Editing a minibinder against a bacterial toxin

The target is a toxin from Gammaproteobacteria, possibly just one domain of it.

Target sequence: MRFNVSREALEDLRAIGRYTQKIWGAAQRRKYLNGLDERFRFLATNPLISPLRAEFSPPVRIHHHDSHLIVYLVEDTHITIIRVLHGSMDIEAHLDN

Starting binder sequence: MLEGLSKKEKIRELSKRGNRLFDMFMAVSRRAEREGATKASKRMKAKYLRLMKENYAVIDRVFKER

Predicted structure:
């Protein structure tokens, strides 16, 4: 199974890339983004690893990776990465429902 | 043990555990890719996947705590 990245998730990744490059330089940016790509591939091959969060509309799955949350949908032939959100602040926002 | 930790602290510790399990899974997977899968490497991958699934289920339950 393969993965797609939504427009919103691409924007999230660009922001992560700018931030990591500014703070830690190009080598660490590349390493971190490669780590995310590796995790996306893992999720595509193990799509049910994280529980379905039915309280959201549409229901999504949320997977913790380092300091980020990967929000994704499982579709017929692929997964779609819909957001890549920063850590603990975003978890509490999801609990408002 | 997670007893005595706040919700935020529990989620942080479980996320760290999830990352360690992922690293272990990936190490086995990369070695198997280089050297060929064995019954042992398949069992280890299945073990880490099970532990990871148990772990993210716990994170979900902690989200629902008051």
């Amino acid at each position: 199974m393969r993965f797609n990245v939504s427009r919103e998730a691409l924007e999230d990744l660009r922001a992560i890339g700018r931030y990591t490059q500014k703070i830690w330089g190009a080598a660490q940016r590349r390493k971190y983004l490669n780590g995310l790509d590796e995790r996306f591939r893992f999720l595509a091959t193990n799509p049910l690893i994280s529980p379905l969060r039915a309280e959201f509309s549409p229901p999504v799955r949320i997977h913790h990776h380092d300091s980020h949350l990967i929000v994704y949908l499982v579709e017929d032939t692929h997964i779609t990465i819909i957001r890549v959100l920063h850590g603990s602040m975003d978890i509490e926002a999801h609990l408002d429902n | 043990m997670l007893e005595g930790l706040s919700k935020k602290e529990k989620i942080r510790e479980l996320s760290k555990r999830g990352n360690r399990l992922f690293d272990m899974f990936m190490a086995v997977s990369r070695r198997a890719e280089r050297e060929g899968a064995t019954k042992a490497s398949k069992r280890m991958k299945a073990k880490y996947l099970r532990l990871m699934k148990e772990n993210y289920a716990v994170i979900d339950r902690v989200f629902k705590e008051r």

All structures and binding effects here are model predictions, and experiments might show something different.

What happens with binder edits F22L and R30Q, where Phe22 rests against the target's Arg39 and Phe42, and Arg30 forms a salt bridge with its Glu38?

Prediction: Computed binding goes down sharply, and no reliable pose emerges. Losing the aromatic ring, the charge pair or both could be responsible. The starting design remains the parent, the best design so far.

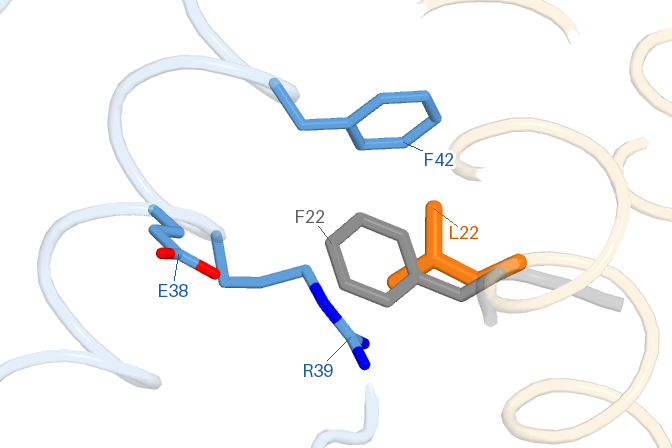
F22L near target Glu38, Arg39 and Phe42, with the old side chain gray, the new one orange and target residues blue. Here and below, any dashes link polar atoms that lie close in one sampled model; a bond that most other predictions lack is treated as absent in the text.

What about M52F with I59T, on the binder's second helix, where Met52 touches target Phe42 and Ile49, and Ile59 touches target His64?

Prediction: Computed binding goes far down, with no dependable placement of the binder. A rigid ring may fit poorly at 52, or threonine may cover His64 less well. The parent stays.

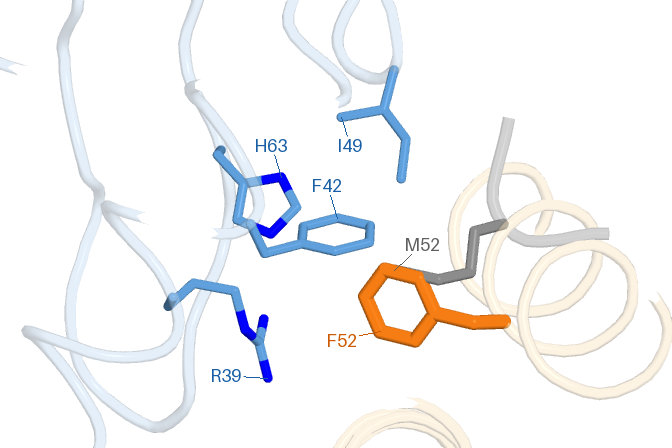
M52F beside target Arg39, Phe42, Ile49 and His63.

How does M52L fare alone, replacing the methionine that lies against target Phe42 and Ile49?

Prediction: Computed binding goes down, so Met52 stays. Leucine keeps Phe42 but loses Ile49, although binder Lys53 now touches Ile49 and binder Tyr56 hydrogen-bonds to target His63. Methionine's longer, unbranched chain probably spans this hydrophobic patch better.

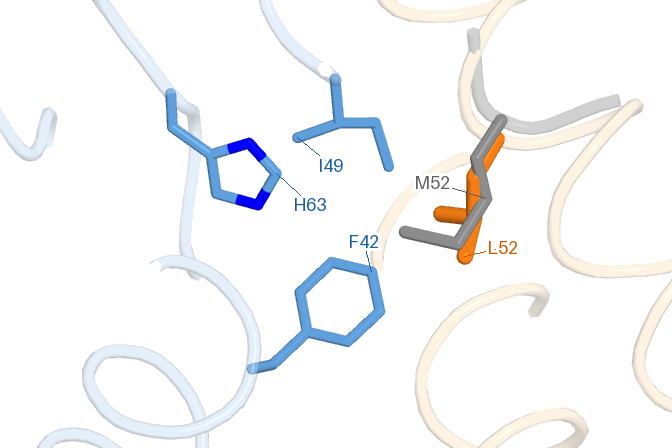
M52L with target Phe42, Ile49 and His63.

What follows from F25Y and F63M, given that binder Phe25 meets target Phe42, and Phe63 meets target Arg53 and Ile91?

Prediction: Computed binding goes up, and this variant becomes the parent. Tyr25 still lies against Phe42, while Met63 only grazes target Arg53, His64 and Ile91. These contacts do not explain the gain, and neither edit can be credited alone.

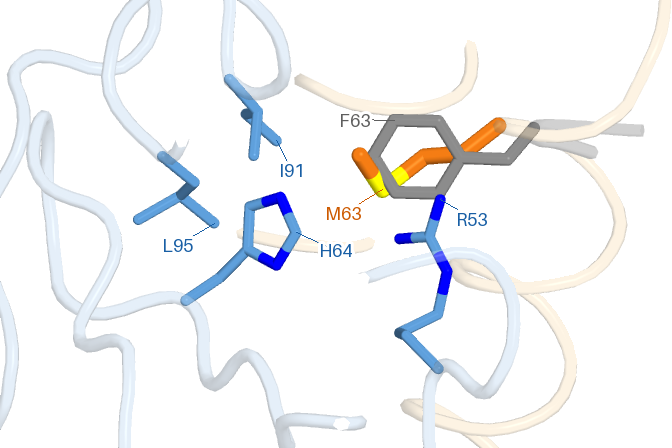
F63M among target Arg53, His64, Ile91 and Leu95.

Suppose the binder takes F22M and Y25N, where both rings touch target Phe42 and Phe22 also touches Arg39?

Prediction: A steep fall in computed binding leaves the parent in place. The pose becomes uncertain, plausibly because two aromatic neighbors of Phe42 give way to a flexible chain and a small polar one.

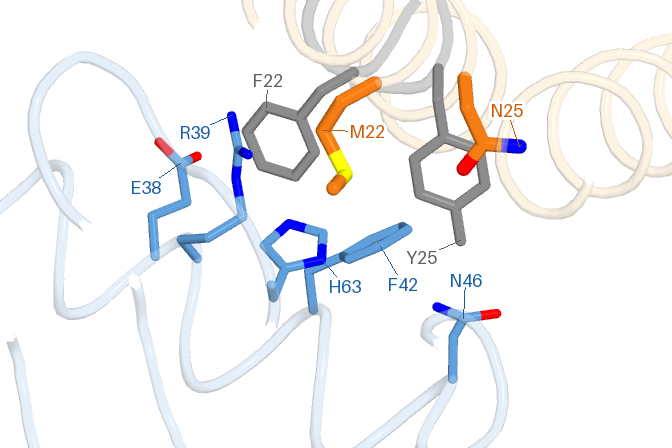
F22M and Y25N near target Glu38, Arg39, Phe42, Asn46 and His63.

What do Y56K and M63W do, with binder Tyr56 lying against target Ile49 and His63, and Met63 brushing target Arg53, His64 and Ile91?

Prediction: Computed binding goes down heavily, no trustworthy pose is found, and both edits are dropped. Lysine may put a charge where a ring is needed, or tryptophan may be too bulky.

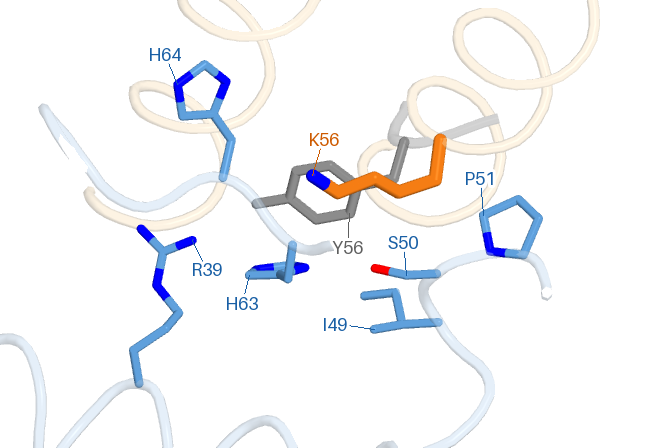
Y56K with target Arg39, Ile49, Ser50, Pro51, His63 and His64.

And R30E with Y56F, where binder Arg30 pairs with target Glu38, and Tyr56 contacts target Ile49 and His63?

Prediction: The parent is kept, as computed binding goes down steeply. Phe56 retains both contacts, whereas Glu30 sets a negative charge beside Glu38. Repulsion in place of attraction is the likelier cause, though the missing tyrosine hydroxyl could also matter.

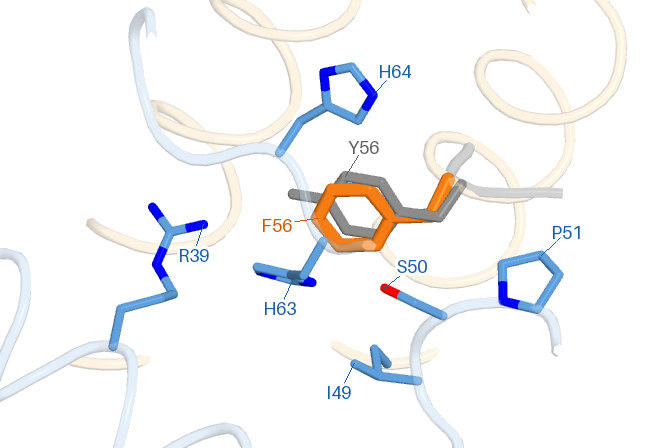
Y56F beside target Arg39, Ile49, Ser50, Pro51, His63 and His64.

How do F22Y and D60G fare, when binder Phe22 touches target Arg39 and Phe42, and Asp60 touches target Pro51 and forms a salt bridge with Arg53?

Prediction: Computed binding goes up, making this the new parent. Tyr22 keeps the ring's contacts, Gly60 only skims Pro51, and binder Asn19 loses a hydrogen bond to target Asp66. The contacts offer no clear reason for the gain, but the salt bridge at 60 appears dispensable.

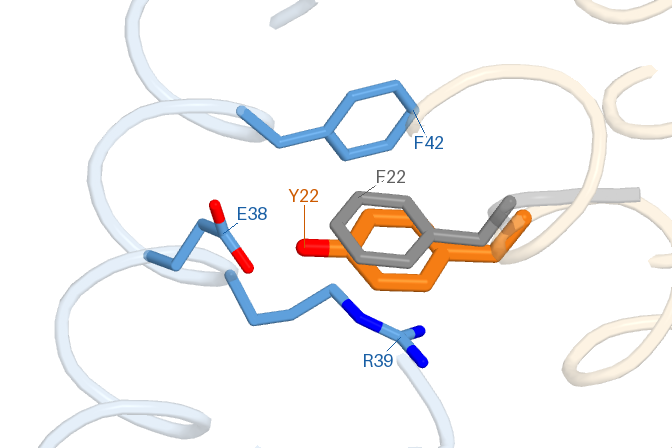
F22Y with target Glu38, Arg39 and Phe42.

What comes of M26H and K53Y, where binder Met26 leans on target Glu38, and Lys53 lightly touches target Leu48 and Ile49?

Prediction: Computed binding goes well down, and neither edit is kept. His26 hydrogen-bonds to Glu38 and Tyr53 settles against target Asn46 and Ile49, but binder Arg30 loses its salt bridge to Glu38. Histidine may be displacing a more valuable partner, although the tyrosine could share the blame.

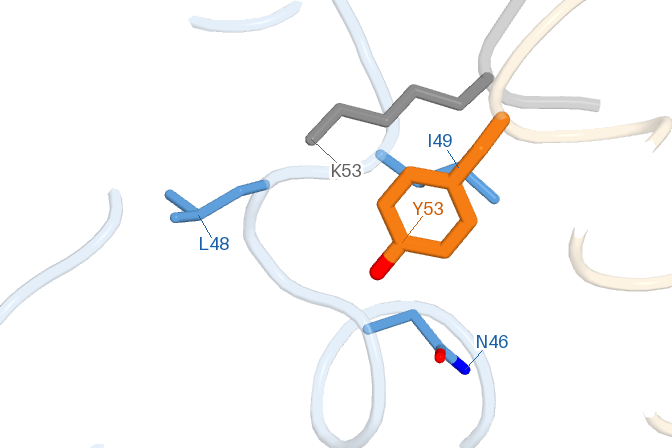
K53Y near target Asn46, Leu48 and Ile49.

What is the effect of N19D, at a binder asparagine that hydrogen-bonds to target Arg39 and the backbone of Asp66?

Prediction: Computed binding goes up, and Asp19 joins the parent. It forms a salt bridge with Arg39 while keeping the backbone bond. With little change in shape, the new attraction seems to outweigh the nearby negative charge of Asp66.

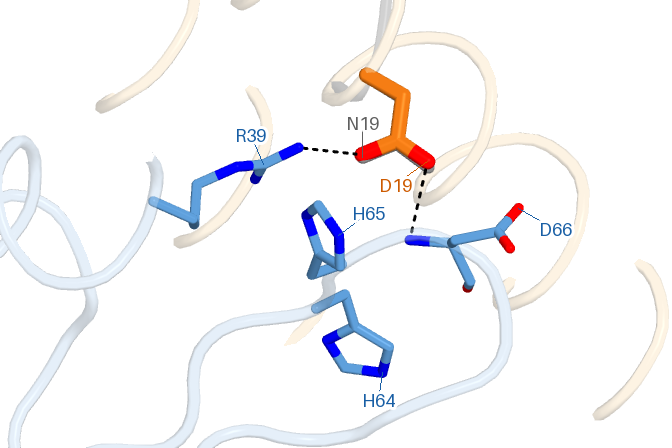
N19D among target Arg39, His64, His65 and Asp66.

What about Y25F and A40K, with binder Tyr25 against target Phe42 and Ala40 making no steady target contact?

Prediction: Computed binding is about level, so the parent stands. Phe25 still meets Phe42, and Lys40 finds no lasting partner. The hydroxyl at 25 therefore seems to matter little.

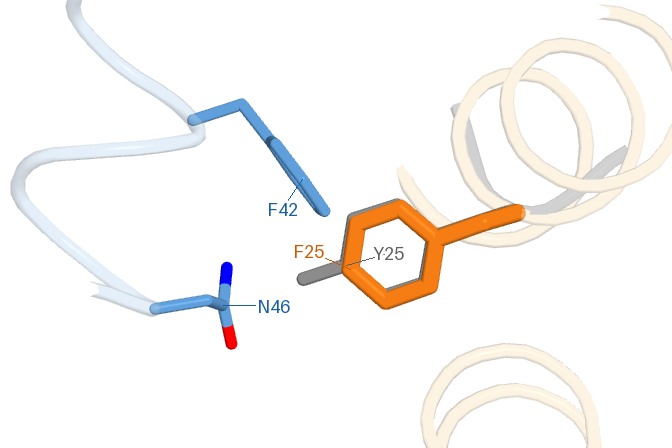
Y25F beside target Phe42 and Asn46.

What happens with D19S and R30I, where binder Asp19 engages target Arg39 and the Asp66 backbone, and Arg30 pairs with target Glu38?

Prediction: Down goes computed binding, by a wide margin, and the parent stays. Ser19 scarcely reaches its neighbors, and Ile30 has no steady contact. Binder Tyr56 also trades target Ile49 for a hydrogen bond to the His64 backbone. Losing both salt bridges is the probable cause.

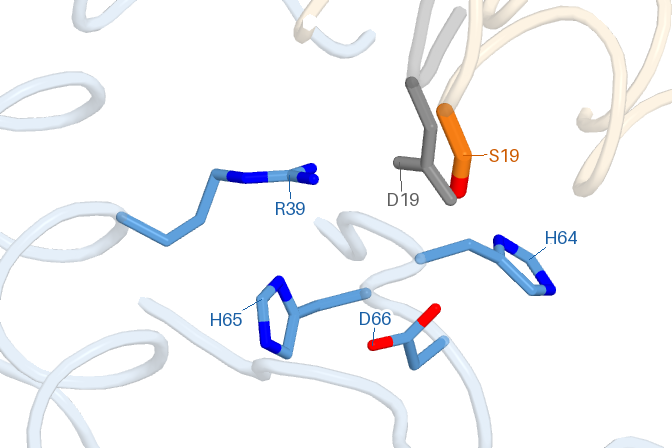
D19S with target Arg39, His64, His65 and Asp66.

How does the binder respond to E35K and A40K, at two positions with no steady target contact?

Prediction: Computed binding hardly moves, and the edits are set aside. Neither lysine engages the target, though binder Leu49 picks up a contact with target Asn46. Positive charge this far from the interface seems to add little.

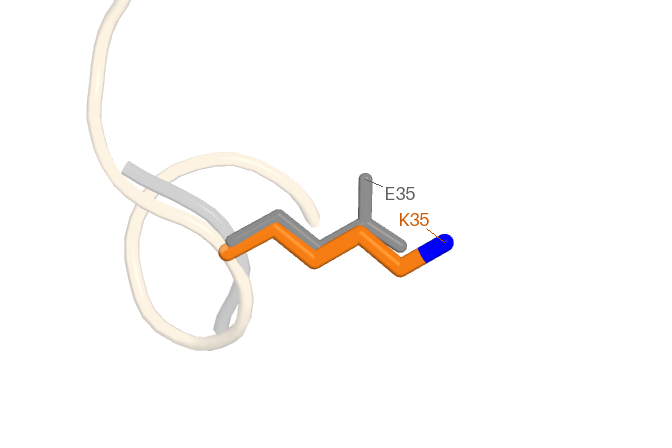
E35K, with no target residue close enough to be drawn.

What if Y25F is paired with M52W, where binder Tyr25 touches target Phe42, and Met52 touches both Phe42 and Ile49?

Prediction: Computed binding goes down drastically, with no reliable pose, and the parent is retained. Since Y25F was tolerated earlier, suspicion falls on tryptophan, whose large rigid rings probably cannot fit where methionine does.

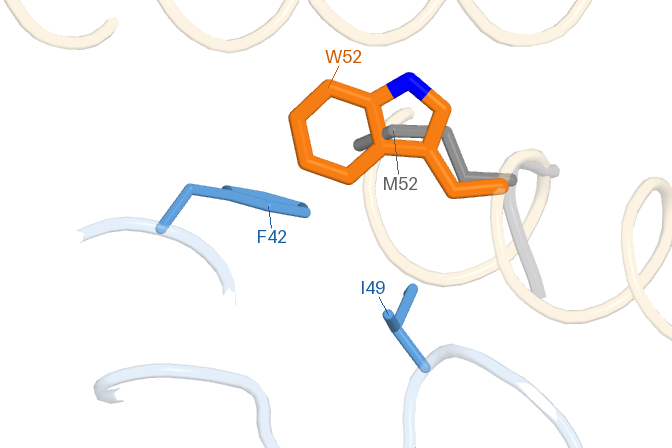
M52W near target Phe42 and Ile49, with the variant overlaid on the parent's pose.

What do I11S and M63R bring, with binder Ile11 grazing target His64 and Met63 now resting on target Arg53?

Prediction: Computed binding goes down, and both are discarded. Ser11 has no steady contact, while Arg63 still lies against Arg53 but brings a like charge to it. Repulsion may explain the decline, perhaps along with the smaller side chain at 11.

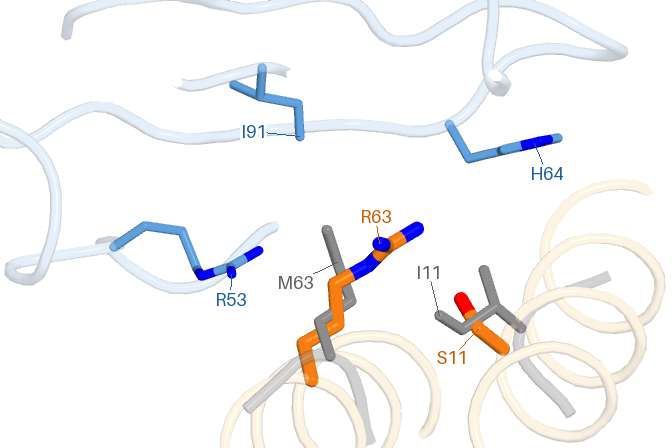
M63R and I11S with target Arg53, His64 and Ile91.

What does Y22V do alone, at the binder ring that lies against target Arg39 and Phe42?

Prediction: Computed binding goes down sharply, so Tyr22 stays. Valine still touches both residues, and binder Met63 gains a contact with target His64. A short, branched side chain likely covers far less surface than a ring, and it also suits a helix less well.

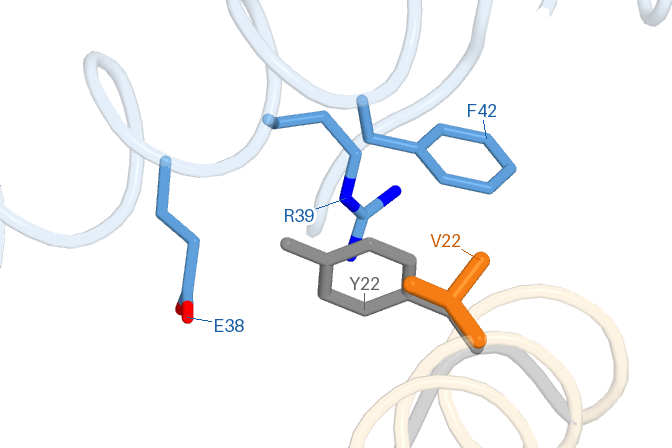
Y22V beside target Glu38, Arg39 and Phe42.

How does R30K fare, at the binder arginine that forms a salt bridge with target Glu38?

Prediction: Computed binding is essentially unchanged, and the parent keeps Arg30. Lysine makes the same salt bridge, suggesting that positive charge matters more here than arginine's particular shape.

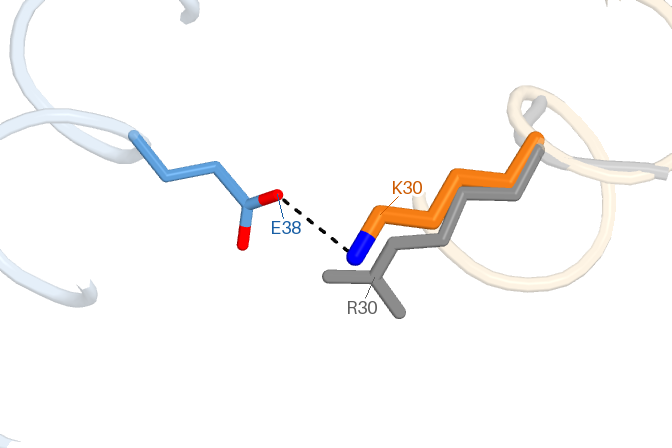
R30K with target Glu38.

The best design overall carries N19D, F22Y, F25Y, D60G and F63M. Its computed binding is far above that of the start, and its interface is predicted with confidence.

Final binder sequence: MLEGLSKKEKIRELSKRGDRLYDMYMAVSRRAEREGATKASKRMKAKYLRLMKENYAVIGRVMKER

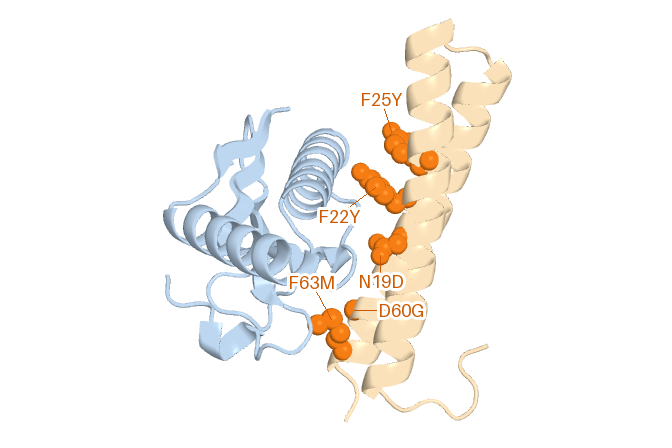
The final complex, with the target pale blue, the binder pale orange and side chains that differ from the start as orange spheres.

What does this target want from a binder? The predictions favor a hydrophobic cluster around target Phe42, built from binder Tyr22, Tyr25, Leu49 and Met52. Positions 22 and 25 appear to suit phenylalanine or tyrosine. Position 52 does best with methionine, which also reaches target Ile49. Alongside, binder Tyr56 covers target Ile49 and His63, while Ser15 and Ile59 meet His64, though their individual worth is unsettled.

The predictions also favor complementary charges on the first helix: aspartate at 19 for target Arg39, and arginine or lysine at 30 for target Glu38, with Met26 beside it. Near target Arg53, an uncharged methionine at 63 serves, and no salt bridge from 60 seems necessary.

They argue against valine at 22 and against leucine or bulky rings at 52. They also discourage removing the positive charge at 30 or placing like charges opposite target Glu38 and Arg53, although that evidence comes from paired edits. Extra lysines at binder positions 35 and 40 bring no predicted benefit.